# Varying a minibinder against a DUF2171 domain-containing protein

The target is a DUF2171 domain-containing protein: MVDAKQVQPKMPVICSNNVPFARVDHMDGSDTIKLARDENGEHHYIPLSWVQSVDESGIHLDRPGKDAMKQWSTDPLH

The starting minibinder is: GARELAREIEALLRRWARTKEGKDEIRRLFNAHFPEFQRLVNLIGPKRPVSDDEERVFDLSLLMYRILNSN

The two are predicted to dock like this:
Amino acid sequence: MVDAKQVQPKMPVICSNNVPFARVDHMDGSDTIKLARDENGEHHYIPLSWVQSVDESGIHLDRPGKDAMKQWSTDPLH
Amino acid sequence: GARELAREIEALLRRWARTKEGKDEIRRLFNAHFPEFQRLVNLIGPKRPVSDDEERVFDLSLLMYRILNSN
């Protein structure tokens, strides 16, 4: 499992098809990544467990961007 | 401001994307410039400063991708 400390602001979020579709805003606690605001000013949230690897290009997720965008949260509340 | 402009551009792209013809054109544009978008990933990441224009182009590519894949 990727360490939460490896996730840093502004990092591109790259789907399993190797296409960037979001950016990191910051870690929300130890297990949730808050993504940068979209064009509506809204943040989306994904679990750290979706991250397969971290490299110089950004964080790489274990699923396609379509699936991530169907499964991500718009509300971090419990 | 720039955020307000970005929202207006997204609204236009989403209206255009409601038709097959508009979505096909957005896809054509995204694919035509995809090598440039990929090159920008290597520049824009947390390791290197980039110009404001390059950052805007990268953010537009994220928007186009999300529009094309958010159905």
């Amino acid at each position: 499992m990727v360490d939460a400390k490896q996730v840093q602001p502004k990092m591109p979020v790259i789907c399993s098809n190797n296409v960037p579709f979001a950016r990191v805003d910051h870690m929300d606690g130890s297990d949730t990544i808050k993504l940068a605001r979209d064009e509506n000013g809204e943040h989306h949230y994904i679990p750290l467990s979706w991250v397969q690897s971290v490299d110089e290009s950004g964080i790489h997720l274990d699923r396609p961007g379509k699936d991530a965008m169907k499964q991500w949260s718009t509300d971090p509340l419990h | 401001g720039a955020r307000e402009l970005a929202r207006e551009i997204e609204a236009l792209l989403r209206r255009w994307a409601r038709t097959k013809e508009g979505k096909d054109e957005i896809r054509r544009l995204f694919n035509a410039h995809f090598p440039e978008f990929q090159r920008l990933v290597n520049l824009i990441g947390p390791k290197r400063p980039v110009s404001d224009d390059e950052e805007r182009v990268f953010d537009l590519s994220l928007l186009m991708y999300r529009i094309l894949n958010s159905n």

All the structures and binding outcomes here are computed predictions, and none has been measured.

## R to Y at position 7, L to Y at position 62

Do these two tyrosines make the binder bind better? No, predicted binding is worse. In the starting design, binder R7 touches target N40, and binder L62 lies against target P20, F21 and A22. The new design has no reliable modelled placement. Tyrosine may be too bulky at position 62, though either change could be responsible.

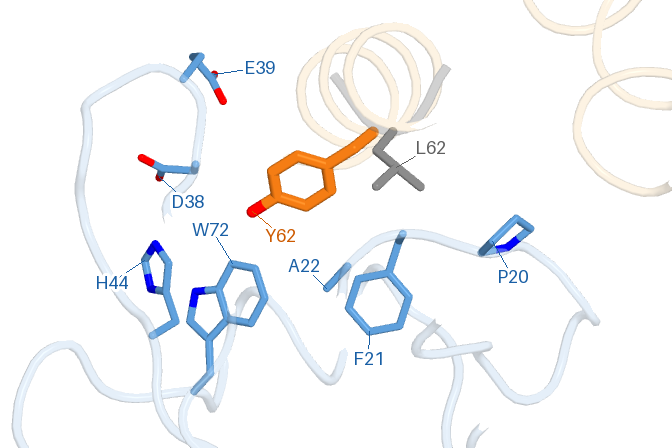
L to Y at position 62, with the old side chain gray, the new one orange, and target residues including P20, F21 and A22 blue. Only one of the repeated predictions is pictured each time, with dashes for its possible hydrogen bonds; only those that persist from model to model count as bonds in the text.

## Y to L at position 65

Is leucine here an upgrade? No, it is a predicted downgrade. Binder Y65 spans target V19, F21, G65 and M69, and with leucine the binder's placement becomes uncertain. A smaller side chain probably cannot cover this largely nonpolar patch as the broad ring does.

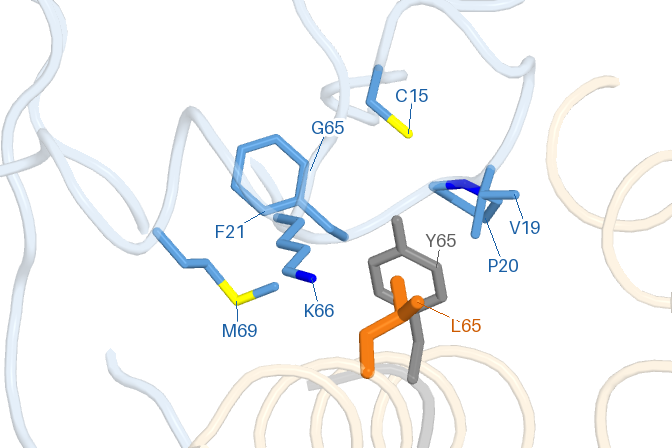
Y to L at position 65, beside target V19, F21, G65 and M69.

## R to E at position 7, V to N at position 41

Relative to the running best, is this design tighter or looser? Tighter, by prediction, and both changes carry forward. Binder E7 gives up the contact with target N40, while binder N41 keeps valine's contacts with target P12 and P20 but not S57. Elsewhere, binder R14 gains a hydrogen bond to the backbone of target E39, and binder E10 no longer sits near that residue's like charge. These indirect effects may explain the gain, which belongs to the pair.

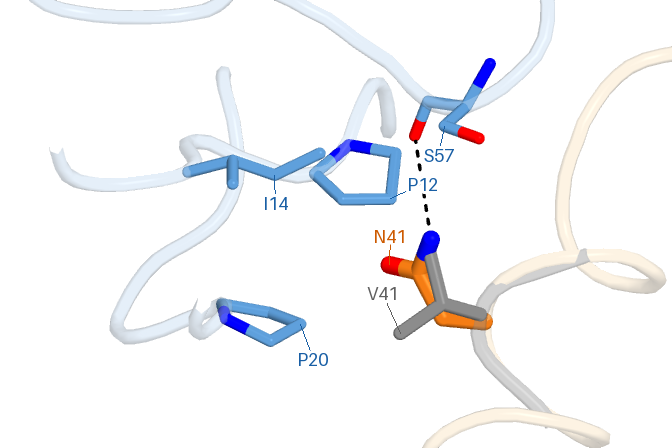
V to N at position 41, near target P12, I14, P20 and S57.

## L to N at position 63, R to M at position 66

Does this pair improve binding? No, the design is predicted to bind far worse, and it cannot be placed with confidence. Binder L63 normally rests against target E39. Binder R66 forms a salt bridge with that glutamate, hydrogen-bonds to the backbone of target F21, and touches target F21 and M69. Methionine's side chain can make neither polar link, a plausible cause, although N63 may contribute.

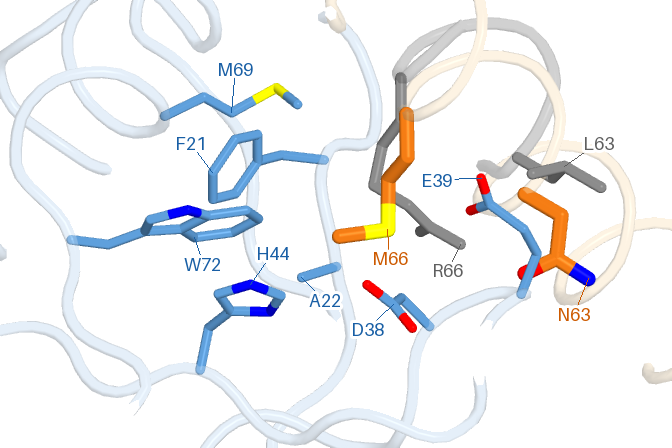
L to N at position 63 and R to M at position 66, with target F21, E39 and M69.

## N to M at position 41, F to V at position 58

Are methionine and valine an upgrade? No, the prediction is a large downgrade, with no dependable bound arrangement. In the running best, binder N41 and F58 both lean on target P12 and P20. Aromatic rings stack well against prolines, so shrinking F58 may leave a gap, but this design does not separate the changes.

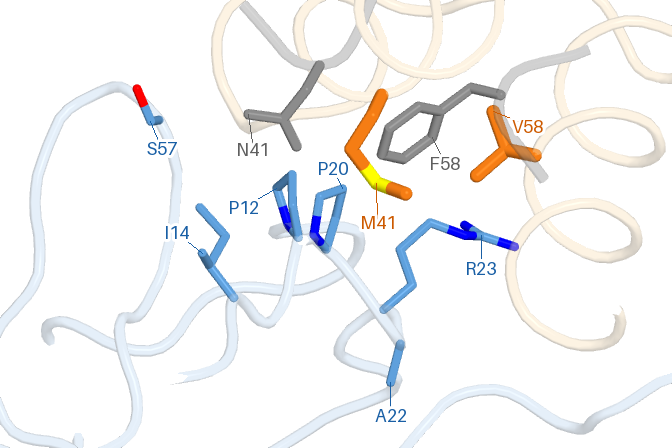
N to M at position 41 and F to V at position 58, around target P12 and P20.

## Q to M at position 38, L to A at position 63

Does this design hold the target more tightly or more loosely than the running best? More tightly, as modelled, so both changes stay. Binder Q38 only grazes target N18 and P20, whereas M38 settles against P20, a nonpolar ring that suits methionine. Binder A63 retains little of leucine's contact with target E39. Binder F37 also reaches target P20, and binder R14 meets target N40. Better coverage of the proline may be what helps.

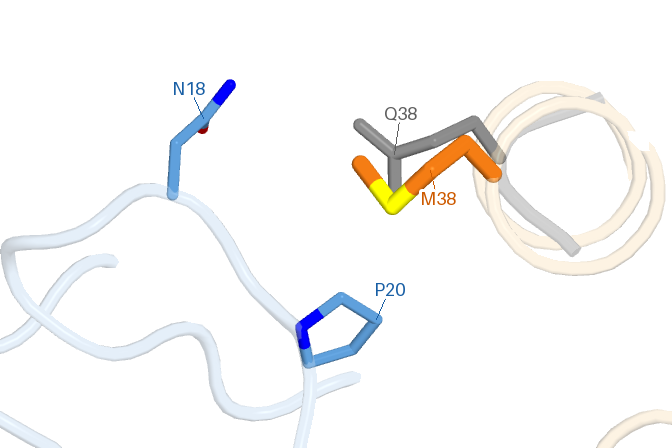
Q to M at position 38, next to target N18 and P20.

## E to R at position 7, A to K at position 17

Do two positive side chains make binding stronger? Yes, predicted binding rises greatly, and this becomes the running best, with the original R7 restored. Neither position touches the target steadily, before or after. Binder A63 closes up against target E39 and binder R14 leaves target N40, which hardly explains so large a gain. Longer-range attraction to the target's acidic residues is one possibility.

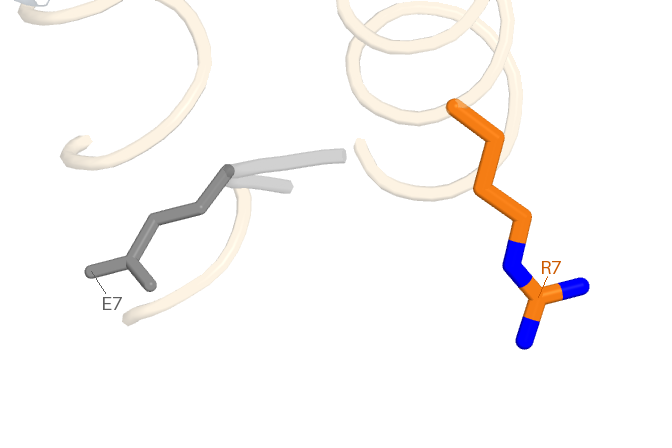
E to R at position 7, with the old binder overlaid on the new pose and no target residue near enough to draw.

## Y to I at position 65, R to E at position 66

Is this combination an upgrade? No, it is a steep predicted downgrade, and the binder sits differently. Binder I65 meets target I14, N18 and P20 instead of tyrosine's patch. Binder E66 merely brushes target N18, losing arginine's links to target F21, D38, E39 and M69. A negative charge probably fits poorly beside the acidic D38 and E39.

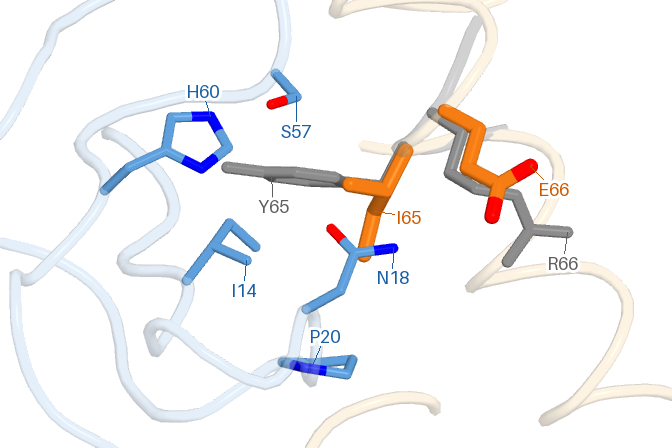
Y to I at position 65 and R to E at position 66, with the old binder overlaid on the new pose near target I14, N18 and P20.

## Y to F at position 65, R to Y at position 66

Is this aromatic design tighter or looser than the running best? Far looser, by prediction, with no trustworthy placement. Binder F65 keeps the ring and drops only the hydroxyl, while Y66 removes the charge that pairs with target E39. Every design so far that replaces binder R66 fares much worse, which suggests it matters, although each includes a second change.

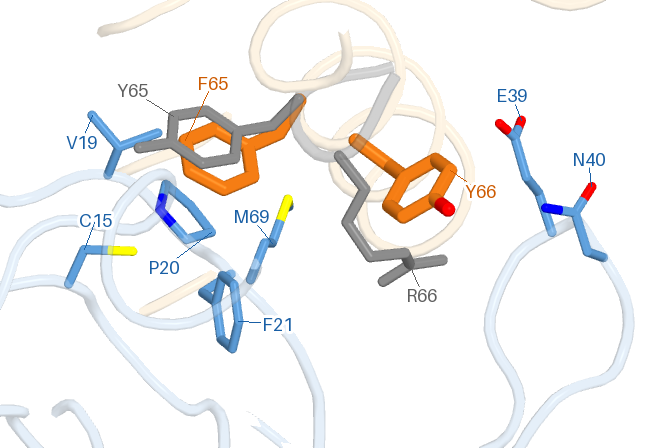
Y to F at position 65 and R to Y at position 66, beside target V19, F21, E39 and M69.

## G to M at position 1, N to A at position 41

Do these changes strengthen binding? No, predicted binding stays about the same, and neither is kept. Binder position 1 has no steady contact either way. In the running best, binder N41 touches target P12 and P20 and now hydrogen-bonds to the backbone of target S57. A41 only skims these residues, so asparagine's contacts appear dispensable here.

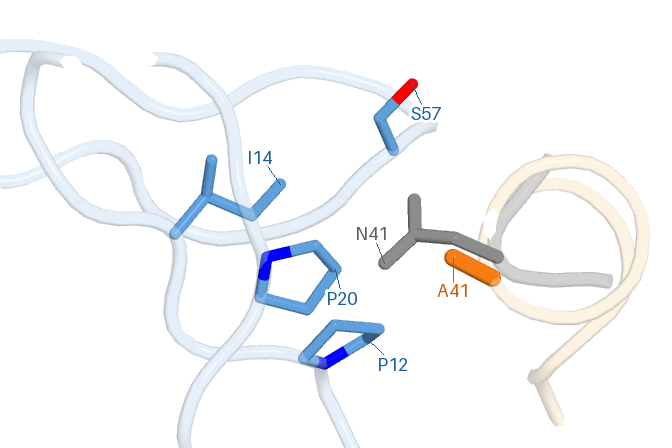
N to A at position 41, near target P12, P20 and S57.

## P to A at position 46

Is alanine in place of proline an upgrade? Yes, a predicted upgrade, and it joins the running best. Binder P46, at the end of the second helix, has no lasting target contact, but A46 makes a backbone-to-backbone hydrogen bond with target E56. Proline lacks an amide hydrogen and restricts the chain's shape, so removing it probably frees the backbone to make this bond.

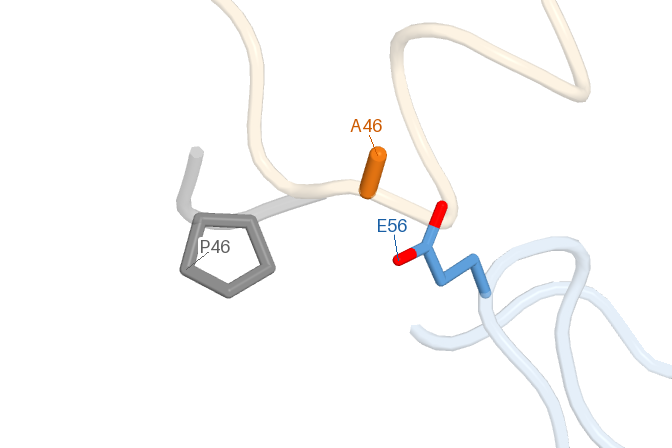
P to A at position 46, with the old binder overlaid on the new pose beside target E56.

## K to E at position 47

Does reversing this charge tighten or loosen binding? Neither: computed affinity roughly matches the running best, which keeps its lysine. Binder K47 sits in a loop and just grazes target Q8, and E47 makes no steady contact. There seems to be little to lose here.

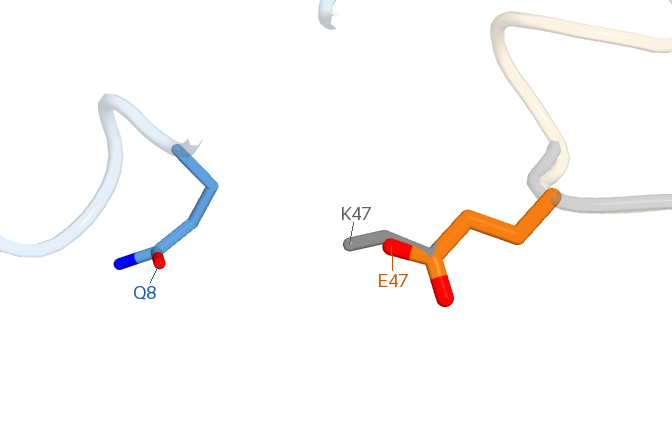
K to E at position 47, near target Q8.

## N to Q at position 42, A to R at position 63

Do these longer side chains improve binding? No, modelled binding is about level, and both are set aside. Binder N42 hydrogen-bonds to target S57, whereas Q42 only brushes target E56 and S57. Binder R63 touches target E39 as alanine does, without forming a salt bridge. Contacts from binder N41 to target P12 and from binder R66 to target D38 also lapse, at no evident net cost.

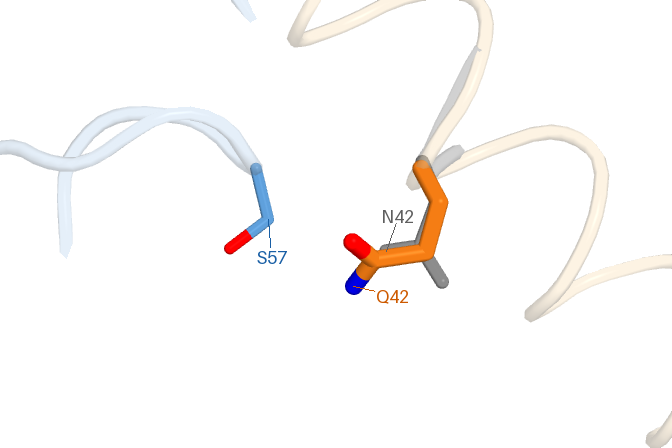
N to Q at position 42, beside target S57.

## S to F at position 70

Is phenylalanine near the binder's end an upgrade? No, it is more of a predicted sidegrade, so serine stays. Binder F70 rests on target M69, which S70 scarcely reaches, and binder R66 adds contact with target F21. Extra packing from a possibly mobile tail may be worth little.

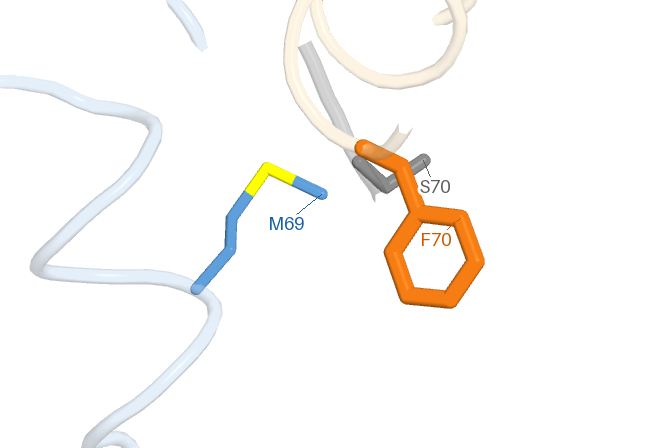
S to F at position 70, next to target M69.

## D to S at position 59, L to M at position 62

Against the running best, is this design tighter or looser? Neither, by prediction, and it is not kept. Binder M62 preserves leucine's contacts with target P20, F21, A22 and R23, as suits a flexible nonpolar chain of similar size. Binder S59 loses aspartate's salt bridge to target R23, and binder N42 loses its hydrogen bond to target S57. Neither link looks essential.

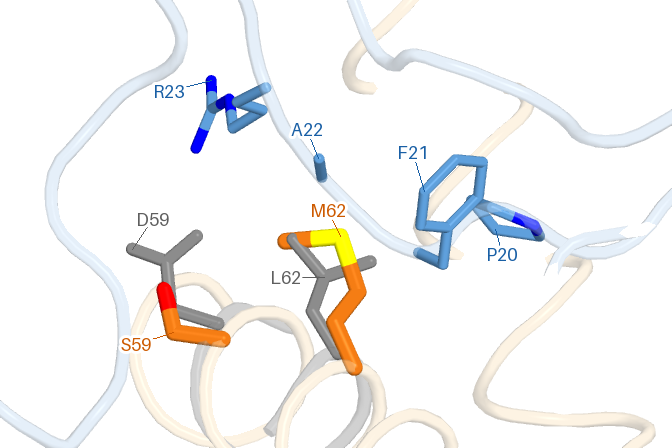
D to S at position 59 and L to M at position 62, along target P20, F21, A22 and R23.

## N to M at position 41, A to S at position 46

Does this pair make the binder bind better? No, expected binding is about the same, and the running best stands. Binder M41 still touches target P12 and P20, trading the hydrogen bond with S57 for contact with I14, while binder M38 leaves P20. Binder S46 retains the backbone bond to target E56, consistent with the absence of proline being what counts. Methionine's tolerance here also points to F to V at position 58 as the likelier cause of that earlier large loss.

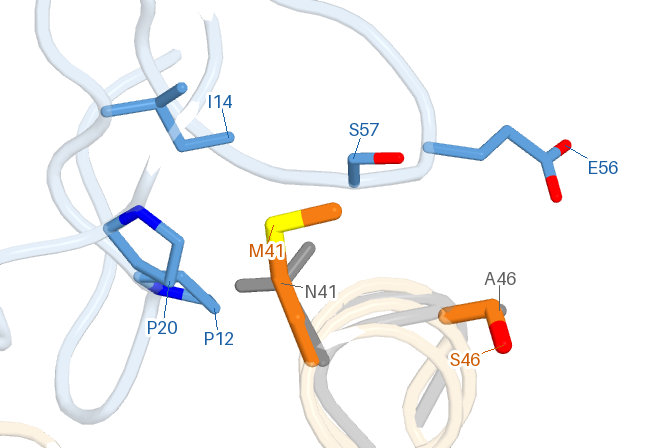
N to M at position 41 and A to S at position 46, with target P12, I14, P20 and E56.

## I to V at position 44

Is the smaller valine an upgrade? No, it is a sidegrade in the predictions, and isoleucine remains. Binder I44 and V44 both lie against target P12, so the extra carbon appears unnecessary.

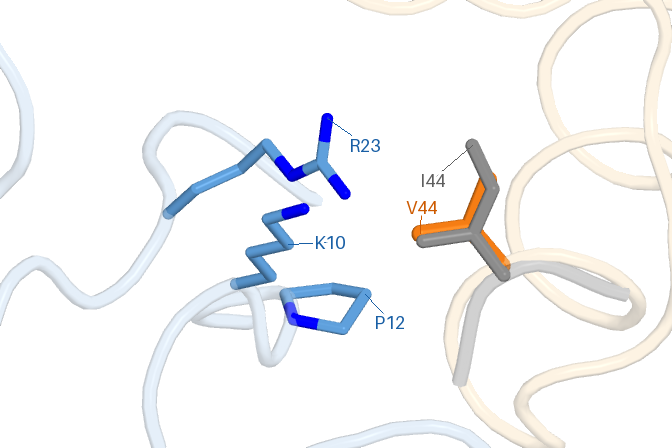
I to V at position 44, near target K10, P12 and R23.

## The overall best design

The best design is the one produced by P to A at position 46. It also carries A to K at position 17, Q to M at position 38, V to N at position 41 and L to A at position 63. Its interface is confidently modelled, and it is predicted to bind far better than the start.

Its sequence is: GARELAREIEALLRRWKRTKEGKDEIRRLFNAHFPEFMRLNNLIGAKRPVSDDEERVFDLSLAMYRILNSN

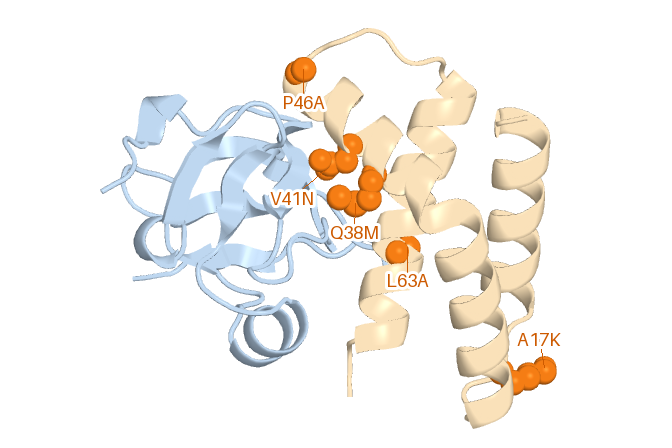
The whole final complex, with the target pale blue, the binder pale orange, and side chains that differ from the start as orange spheres.

## What this target wants from a binder

The predictions favor nonpolar cover over target P12 and the stretch from V19 to A22. On the binder's third helix, that means an aromatic F58, leucine or methionine at position 62, and Y65, the only residue whose replacement alone does harm. Binder F34, F37, M38 and I44 extend the cover from the second helix.

They also favor binder R66, which reaches both target E39 and the backbone of target F21, and alanine or serine at position 46 for the backbone bond to target E56. Binder R7 and K17 help as a pair without steady contact. Binder E55 and D59 pair with target R23, though D59 appears replaceable, and binder positions 41, 42, 47, 63 and 70 allow some variety.

The predictions argue against proline at binder position 46 and leucine at 65. With less certainty, because the evidence comes from paired changes, they also discourage a small side chain at 58, tyrosine at 62, and giving up the arginine at 66.